Nanobody substitutions against an ArnR1-like protein

The surface this nanobody covers is a compact patch where two helices flank a short loop, with acidic side chains and lysines set around small glycine and alanine residues. It belongs to an ArnR1-like winged helix-turn-helix domain-containing protein from the TACK group. All structures and outcomes here are model predictions, not experimental measurements.

Target sequence: MPCVSPDGKPTASGLKTLNAVKDGAKTPKEISEATGQAMYRVRSGLRELVKAEFLTEMSGDYDLTDKAKEVL

Starting nanobody: EVQLVESGGGLVQPGGSLRLSCAASGFTFSEHVLSWVRQAPGKGLEWIGRILLSGFGVYNPSLKSLVTISRDNSKNTLYLQMNSLRAEDTATYYCARERPGSTALDYWGQGTTVTVSS

A model of the two together, with the target as the first chain:
Amino acid sequence: MPCVSPDGKPTASGLKTLNAVKDGAKTPKEISEATGQAMYRVRSGLRELVKAEFLTEMSGDYDLTDKAKEVL
Amino acid sequence: EVQLVESGGGLVQPGGSLRLSCAASGFTFSEHVLSWVRQAPGKGLEWIGRILLSGFGVYNPSLKSLVTISRDNSKNTLYLQMNSLRAEDTATYYCARERPGSTALDYWGQGTTVTVSS
């Protein structure tokens, strides 16, 4: 299930992940536990959201960009 | 000034339960992730878990069945519920605040001591 739509905006799934990060979740495991999404889906969505510049990744931790803050 | 004050420690028998409190002041409590950390006598620090802004808890896997972390943003209070306590859970228990944008712990309470002994 995609996390970024063709127009470059987050989908419902993408917003769920972004809101978990806003809530303080940092790692794929924390995001999976907070959202109830399976790990493979979380990892896939994080790659999409990083590529679309809604998230940054450093050493397995994820954080919101200013772009993400604009849609949240 | 940021202050975190733990309470509720004491002597408890093996198999018992205990709830610790952490009263917070000097910052906007609802905007910070907080953690519980413990230190057994002669041992290093052991992270117990962290509680997200919404109240969702993330736990050390080795302790997940023994502890529950909660927060009451209206009372600026963090809680640690511990069940089925064992002698190895004897420790000083600290609450700590995470630095925004990081998992680093920037402010710590003075700790409350839990002794599990018959």

Numbering runs sequentially along each chain and follows no antibody scheme. At the start, the binder's CDR2 loop makes most of the contacts. Binder R50 forms a salt bridge with target E30, L52 lies across the target's D23 to A25 stretch, and L53 and S54 hydrogen-bond to target D23. Binder F56 rests against target E33 and A34, V58 against target E30, and T103, in CDR3, against target K26. Each trial modifies the best design so far, called the reference, and is compared with it.

Q: What do L34M in CDR1 and G101H in CDR3 do together?

A: The pair is predicted to be advantageous, and both enter the reference. Binder G101 only grazes target K26 and D63, whereas histidine has a polar side chain that hydrogen-bonds to D63. Binder position 34 makes no lasting target contact before or after. The new bond is a plausible contributor, but neither substitution is tested alone.

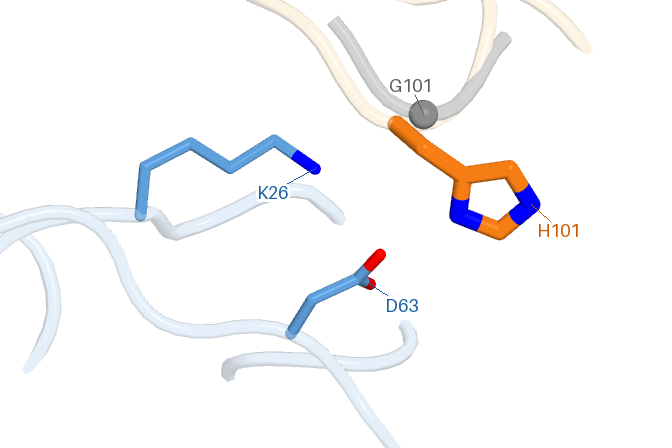
G101H beside target K26 and D63, with the old side chain in gray, the new one in orange and target residues in blue. The close-ups each come from a single predicted structure, whose polar contacts are dashed; the discussion ignores those that don't recur across predictions.

Q: How does L52N in CDR2 fare?

A: Predicted affinity is much lower, so L52 stays. The leucine covers target D23, G24 and A25, while the asparagine variant has no reliable placement. Glycine and alanine leave the target's backbone exposed, and that surface probably suits a nonpolar side chain better than an amide.

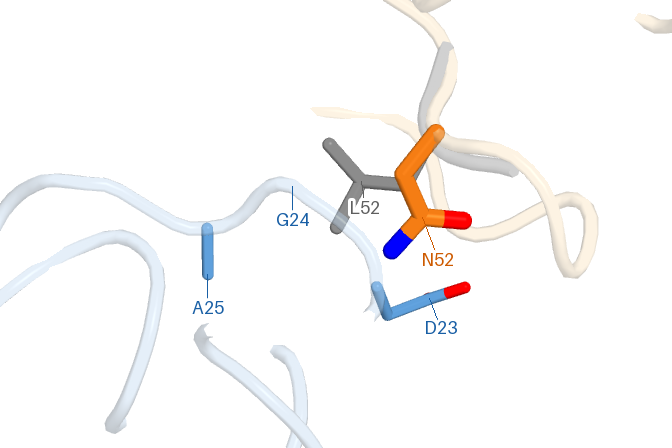
L52N laid onto the earlier design's pose, with target D23, G24 and A25.

Q: What about L52H with S54Y, both in CDR2?

A: This is predicted to be severely damaging, and neither is kept. It replaces both the leucine covering the target loop and the serine bonded to target D23, and no dependable pose results. Either substitution could be responsible.

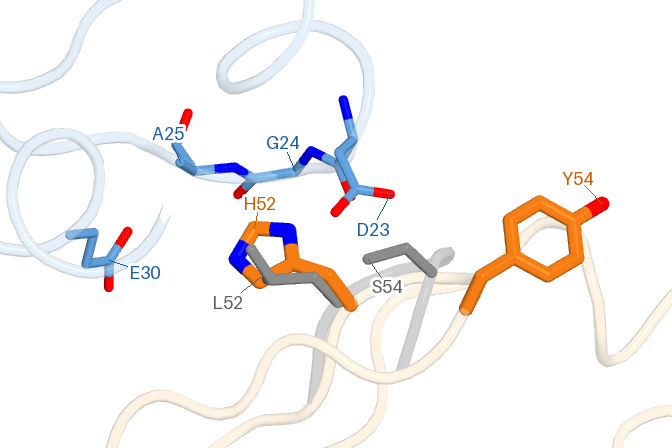
L52H and S54Y laid onto the earlier design's pose, with target D23, G24, A25 and E30.

Q: What is the effect of V33I in CDR1?

A: Predicted affinity is lower, and valine remains. V33 just brushes target D23 and G24, whereas the larger isoleucine presses against G24. Binder R50 also comes close to the similarly positive target K26. The extra bulk may shift the fit unfavorably.

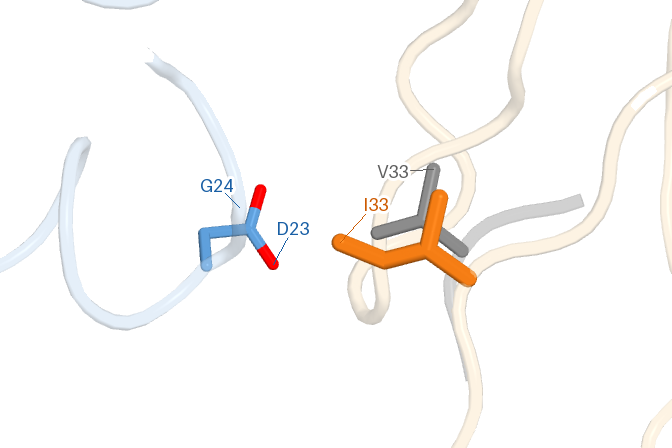
V33I beside target D23 and G24.

Q: What happens with H101S in CDR3?

A: It is predicted to be tolerated, with little change, and the reference keeps H101. Serine hydrogen-bonds to target D63 as histidine does, suggesting that a small hydroxyl can stand in for the ring.

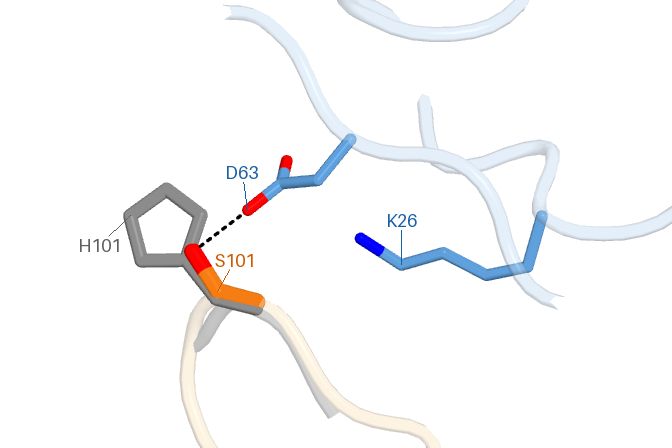
H101S beside target K26 and D63.

Q: And H101Y at the same position?

A: Tyrosine is predicted to be damaging and is not adopted. The bond to target D63 gives way to glancing contact with K26, D63 and K69. Tyrosine may be too long to settle where histidine and serine fit.

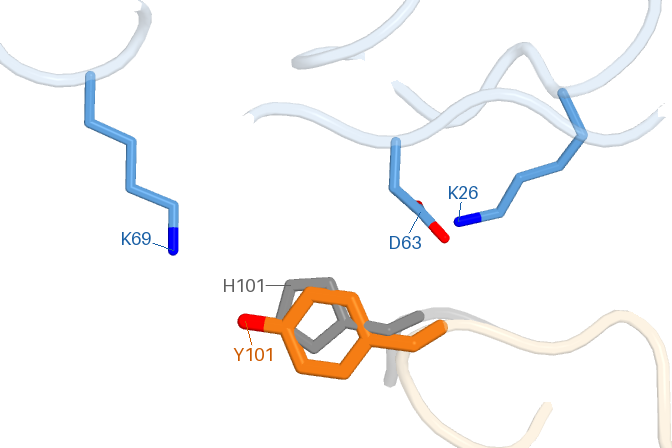
H101Y beside target K26, D63 and K69.

Q: How does the design respond to L53R in CDR2?

A: Predicted affinity is essentially unchanged, so L53 stays. Arginine preserves leucine's packing and backbone-to-backbone bond with target D23, and it bonds to the backbone of K22 and D23 through its side chain. Target K26 gains a salt bridge with binder E98 and a bond to the S102 backbone, but also sits near the positive R50. These effects may offset one another.

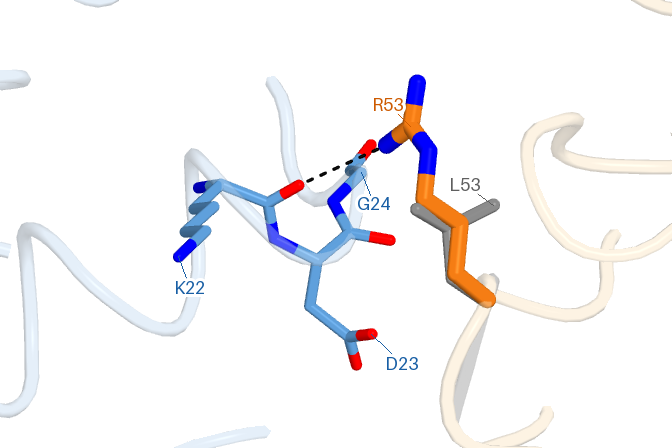
L53R beside target K22, D23 and G24.

Q: What comes of pairing R50Y and S54Y in CDR2?

A: Predicted affinity is far lower, and the reference stands. The pair removes the arginine that engages target E30 and the G24 backbone, along with the serine bonded to target D23. The variant cannot be placed with confidence, and the effects of the two tyrosines cannot be separated.

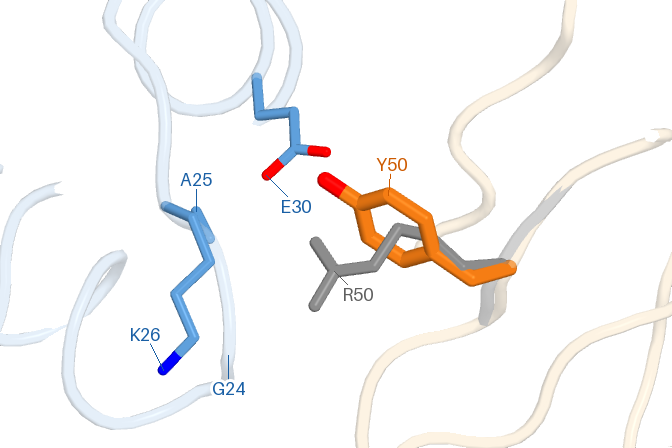
R50Y laid onto the earlier design's pose, with target G24, A25, K26 and E30.

Q: What does V58F in CDR2 do?

A: Predicted affinity is higher, and F58 joins the reference. Valine lies against target E30, while phenylalanine extends to E33 as well. Glutamates have nonpolar carbons beneath their charged tips, and the broad ring probably covers these better along the helix.

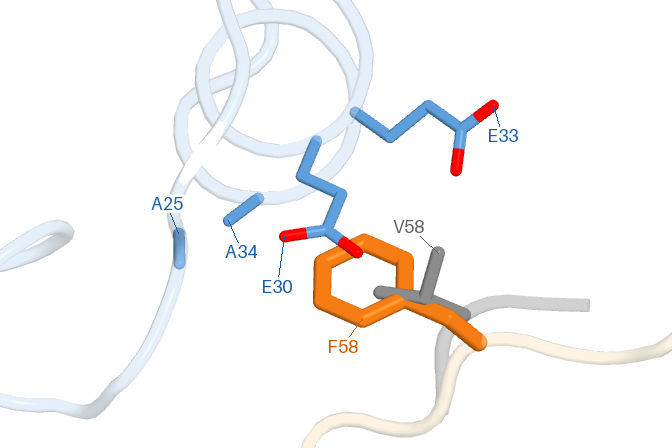
V58F beside target A25, E30, E33 and A34.

Q: How does L53Y in CDR2 compare?

A: It is predicted to be strongly damaging, so leucine is retained. Tyrosine keeps the packing and backbone-to-backbone bond with target D23 and also leans on K22, but the bond from the binder's backbone to the D23 side chain disappears. The tolerated arginine lacks that bond too, so a poorly fitting rigid ring is the likelier explanation.

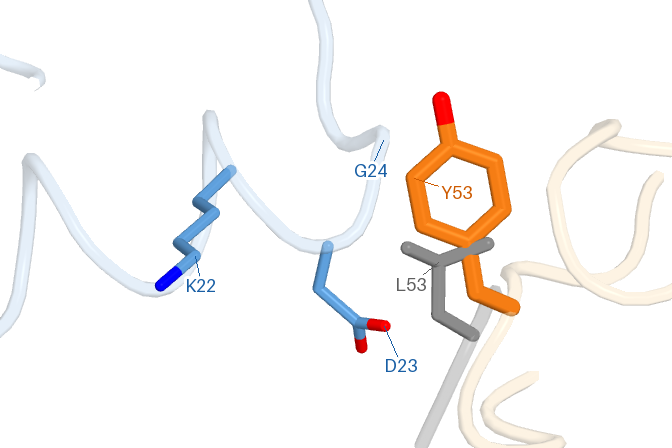
L53Y beside target K22, D23 and G24.

Q: What follows from V33H in CDR1?

A: Predicted affinity is much lower, and V33 stays. Valine's light touch on target D23 and G24 gives way to a complex with no trustworthy pose. Together with the isoleucine result, this suggests little room for anything larger than valine.

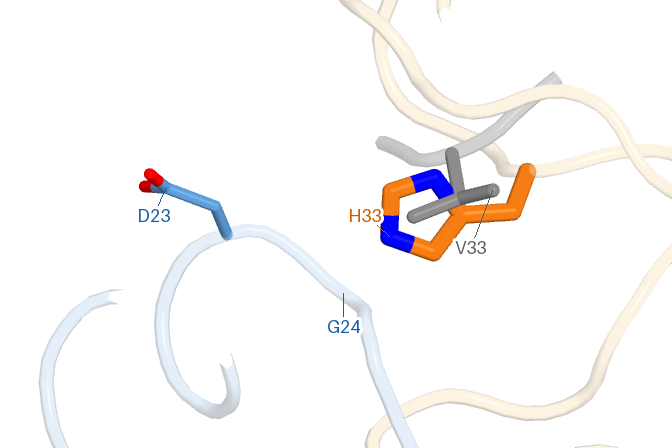
V33H beside target D23 and G24.

Q: What if H101S is combined with S102G in CDR3?

A: The combination is predicted to be tolerated but brings no clear gain, leaving the reference as it is. Binder H101 bonds to and rests on target D63, which S101 here only skims. Position 102 remains marginal, and binder T103 gains packing against target K26. The bond to D63 thus appears dispensable in this setting.

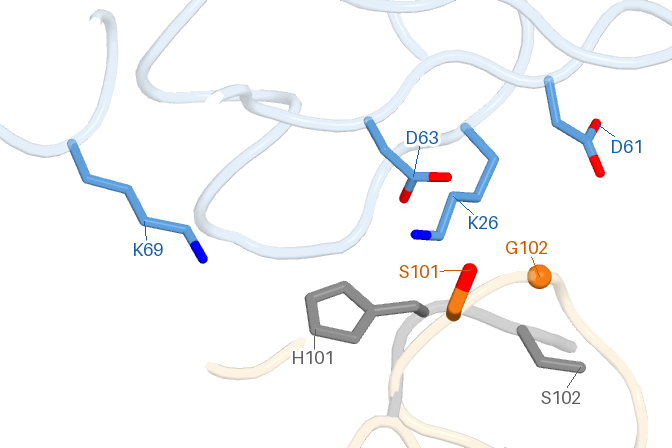
H101S and S102G beside target K26, D61, D63 and K69.

Q: How do L53V and S54A in CDR2 fare together?

A: They are predicted to be highly damaging and are dropped. Valine retains the packing and backbone-to-backbone bond with target D23, but the other hydrogen bonds from positions 53 and 54 to that aspartate vanish. Alanine has no hydroxyl to offer a carboxylate, which may matter, although valine could share the blame.

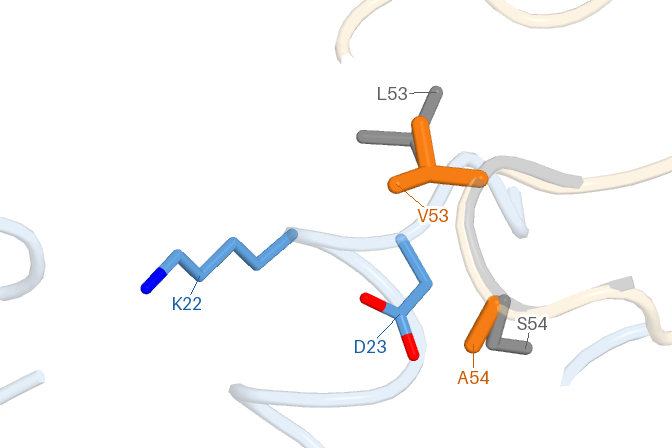
L53V and S54A beside target K22 and D23.

Q: What is the result of R50H in CDR2?

A: Predicted affinity is far lower, so R50 remains. Histidine hydrogen-bonds to target E30 but loses arginine's salt bridge there and its bond to the G24 backbone. New contacts, binder V33 against target G24 and a salt bridge from binder E98 to target K26, do not compensate. Arginine's reach and charge both seem important.

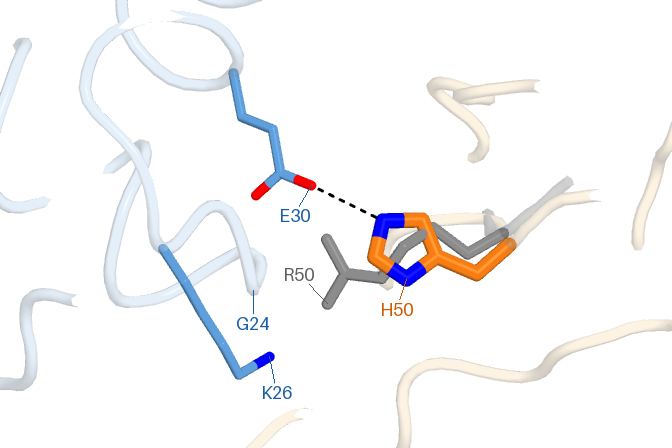
R50H beside target G24, K26 and E30.

Q: What happens with F58Y in CDR2?

A: The substitution is predicted to be damaging, and F58 stays. Tyrosine still covers target E30 and E33 and adds a hydrogen bond to the E30 backbone, so the contacts do not explain the loss. Partly shielding the hydroxyl from water might cost more than the bond returns.

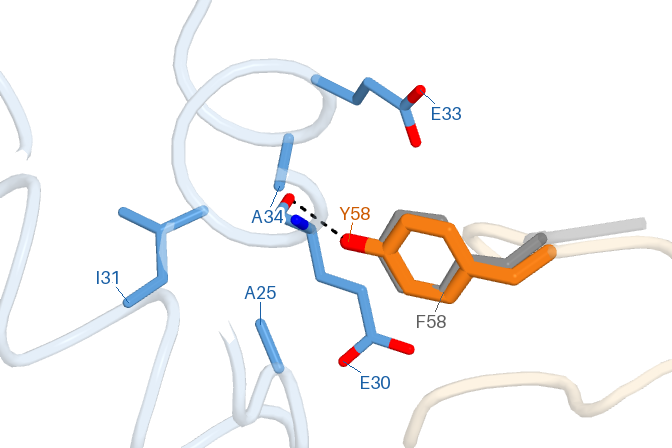
F58Y beside target A25, E30, I31, E33 and A34.

Q: What about L53F in CDR2 with S102K in CDR3?

A: Predicted affinity is much lower, and neither is carried forward. Like tyrosine, F53 lies against target K22 and D23 and loses the backbone bond to the D23 side chain. Position 102 only grazes target K26 with either residue. The resemblance to L53Y points toward the ring, though the lysine may contribute.

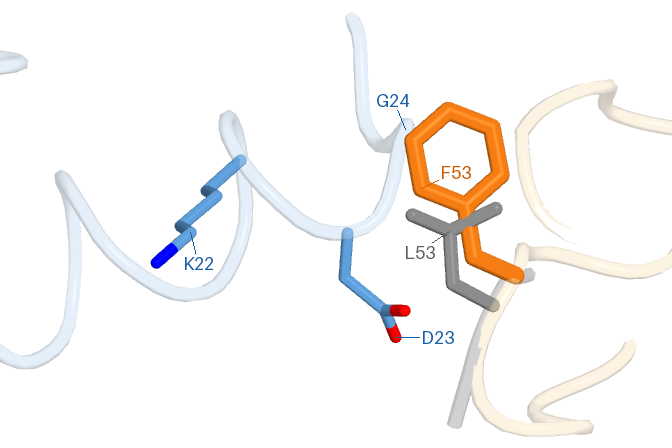
L53F beside target K22, D23 and G24.

Q: How does G57P in CDR2 fare?

A: Proline is predicted to be advantageous and enters the reference. Neither residue makes steady contact with the target, so contacts offer no explanation. Proline restricts a backbone that glycine leaves flexible, and it may steady the neighboring binder residues F56 and F58.

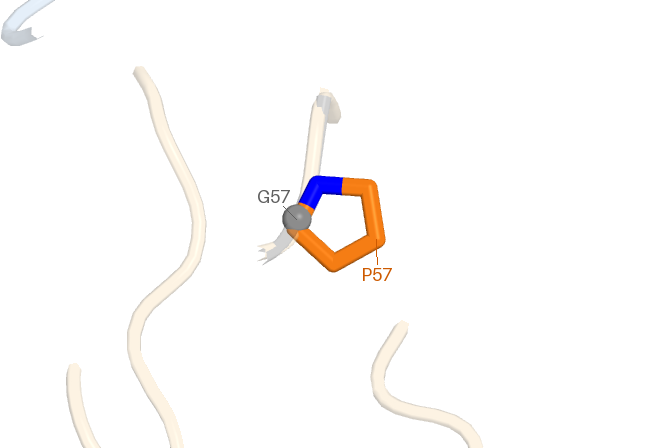
G57P, with no target residue close enough to be drawn.

Q: What do S54Y and F58K in CDR2 do together?

A: The pair is predicted to be severely damaging, and the reference is unchanged. The serine bonded to target D23 and the ring covering E30 and E33 are both replaced, and no reliable pose emerges. Every variant containing S54Y behaves this way, but it is never tested alone.

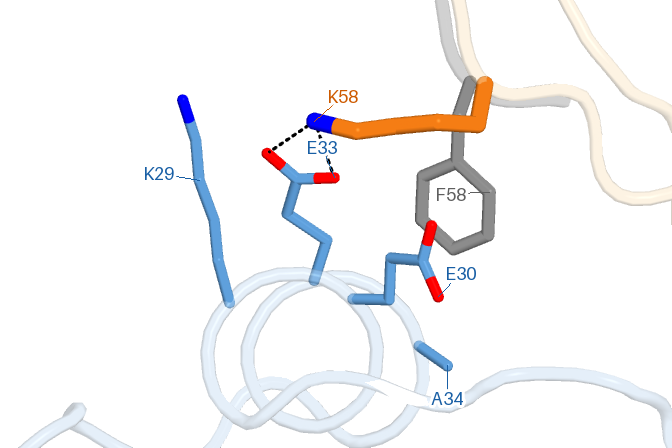
F58K beside target K29, E30, E33 and A34.

The best design overall carries L34M, G57P, V58F and G101H. Its predicted affinity is much higher than that of the start, and its modelled interface is moderately confident.

Final nanobody: EVQLVESGGGLVQPGGSLRLSCAASGFTFSEHVMSWVRQAPGKGLEWIGRILLSGFPFYNPSLKSLVTISRDNSKNTLYLQMNSLRAEDTATYYCARERPHSTALDYWGQGTTVTVSS

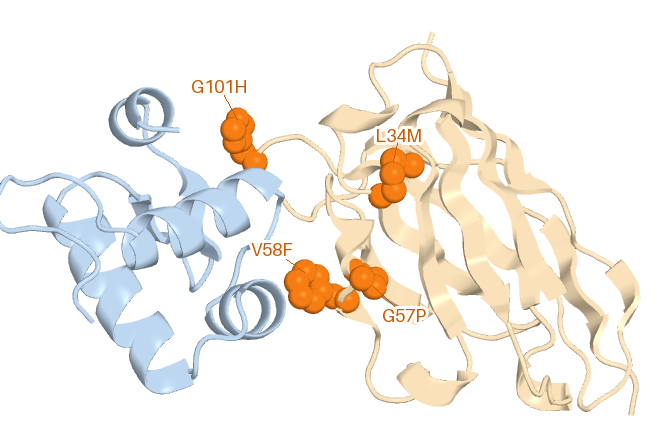
The whole final complex, with the target in pale blue, the binder in pale orange and side chains that differ from the start as orange spheres.

The predictions favor an interface carried by the binder's CDR2. They call for arginine at 50 to reach target E30 and G24, nonpolar leucine at 52 over the target loop, and leucine or arginine at 53 beside a small hydrogen-bonding serine at 54, both meeting target D23. Along the target helix bearing E30 and E33, the best design places phenylalanines at 56, which is never varied, and 58, with proline between them. CDR3 is more forgiving, accepting histidine or serine at 101 near target D63.

The predictions disfavor enlarging binder V33, histidine at 50, asparagine at 52, aromatic rings at 53, and tyrosine at 58 or 101. Replacing S54 also looks risky, though that evidence comes only from paired substitutions.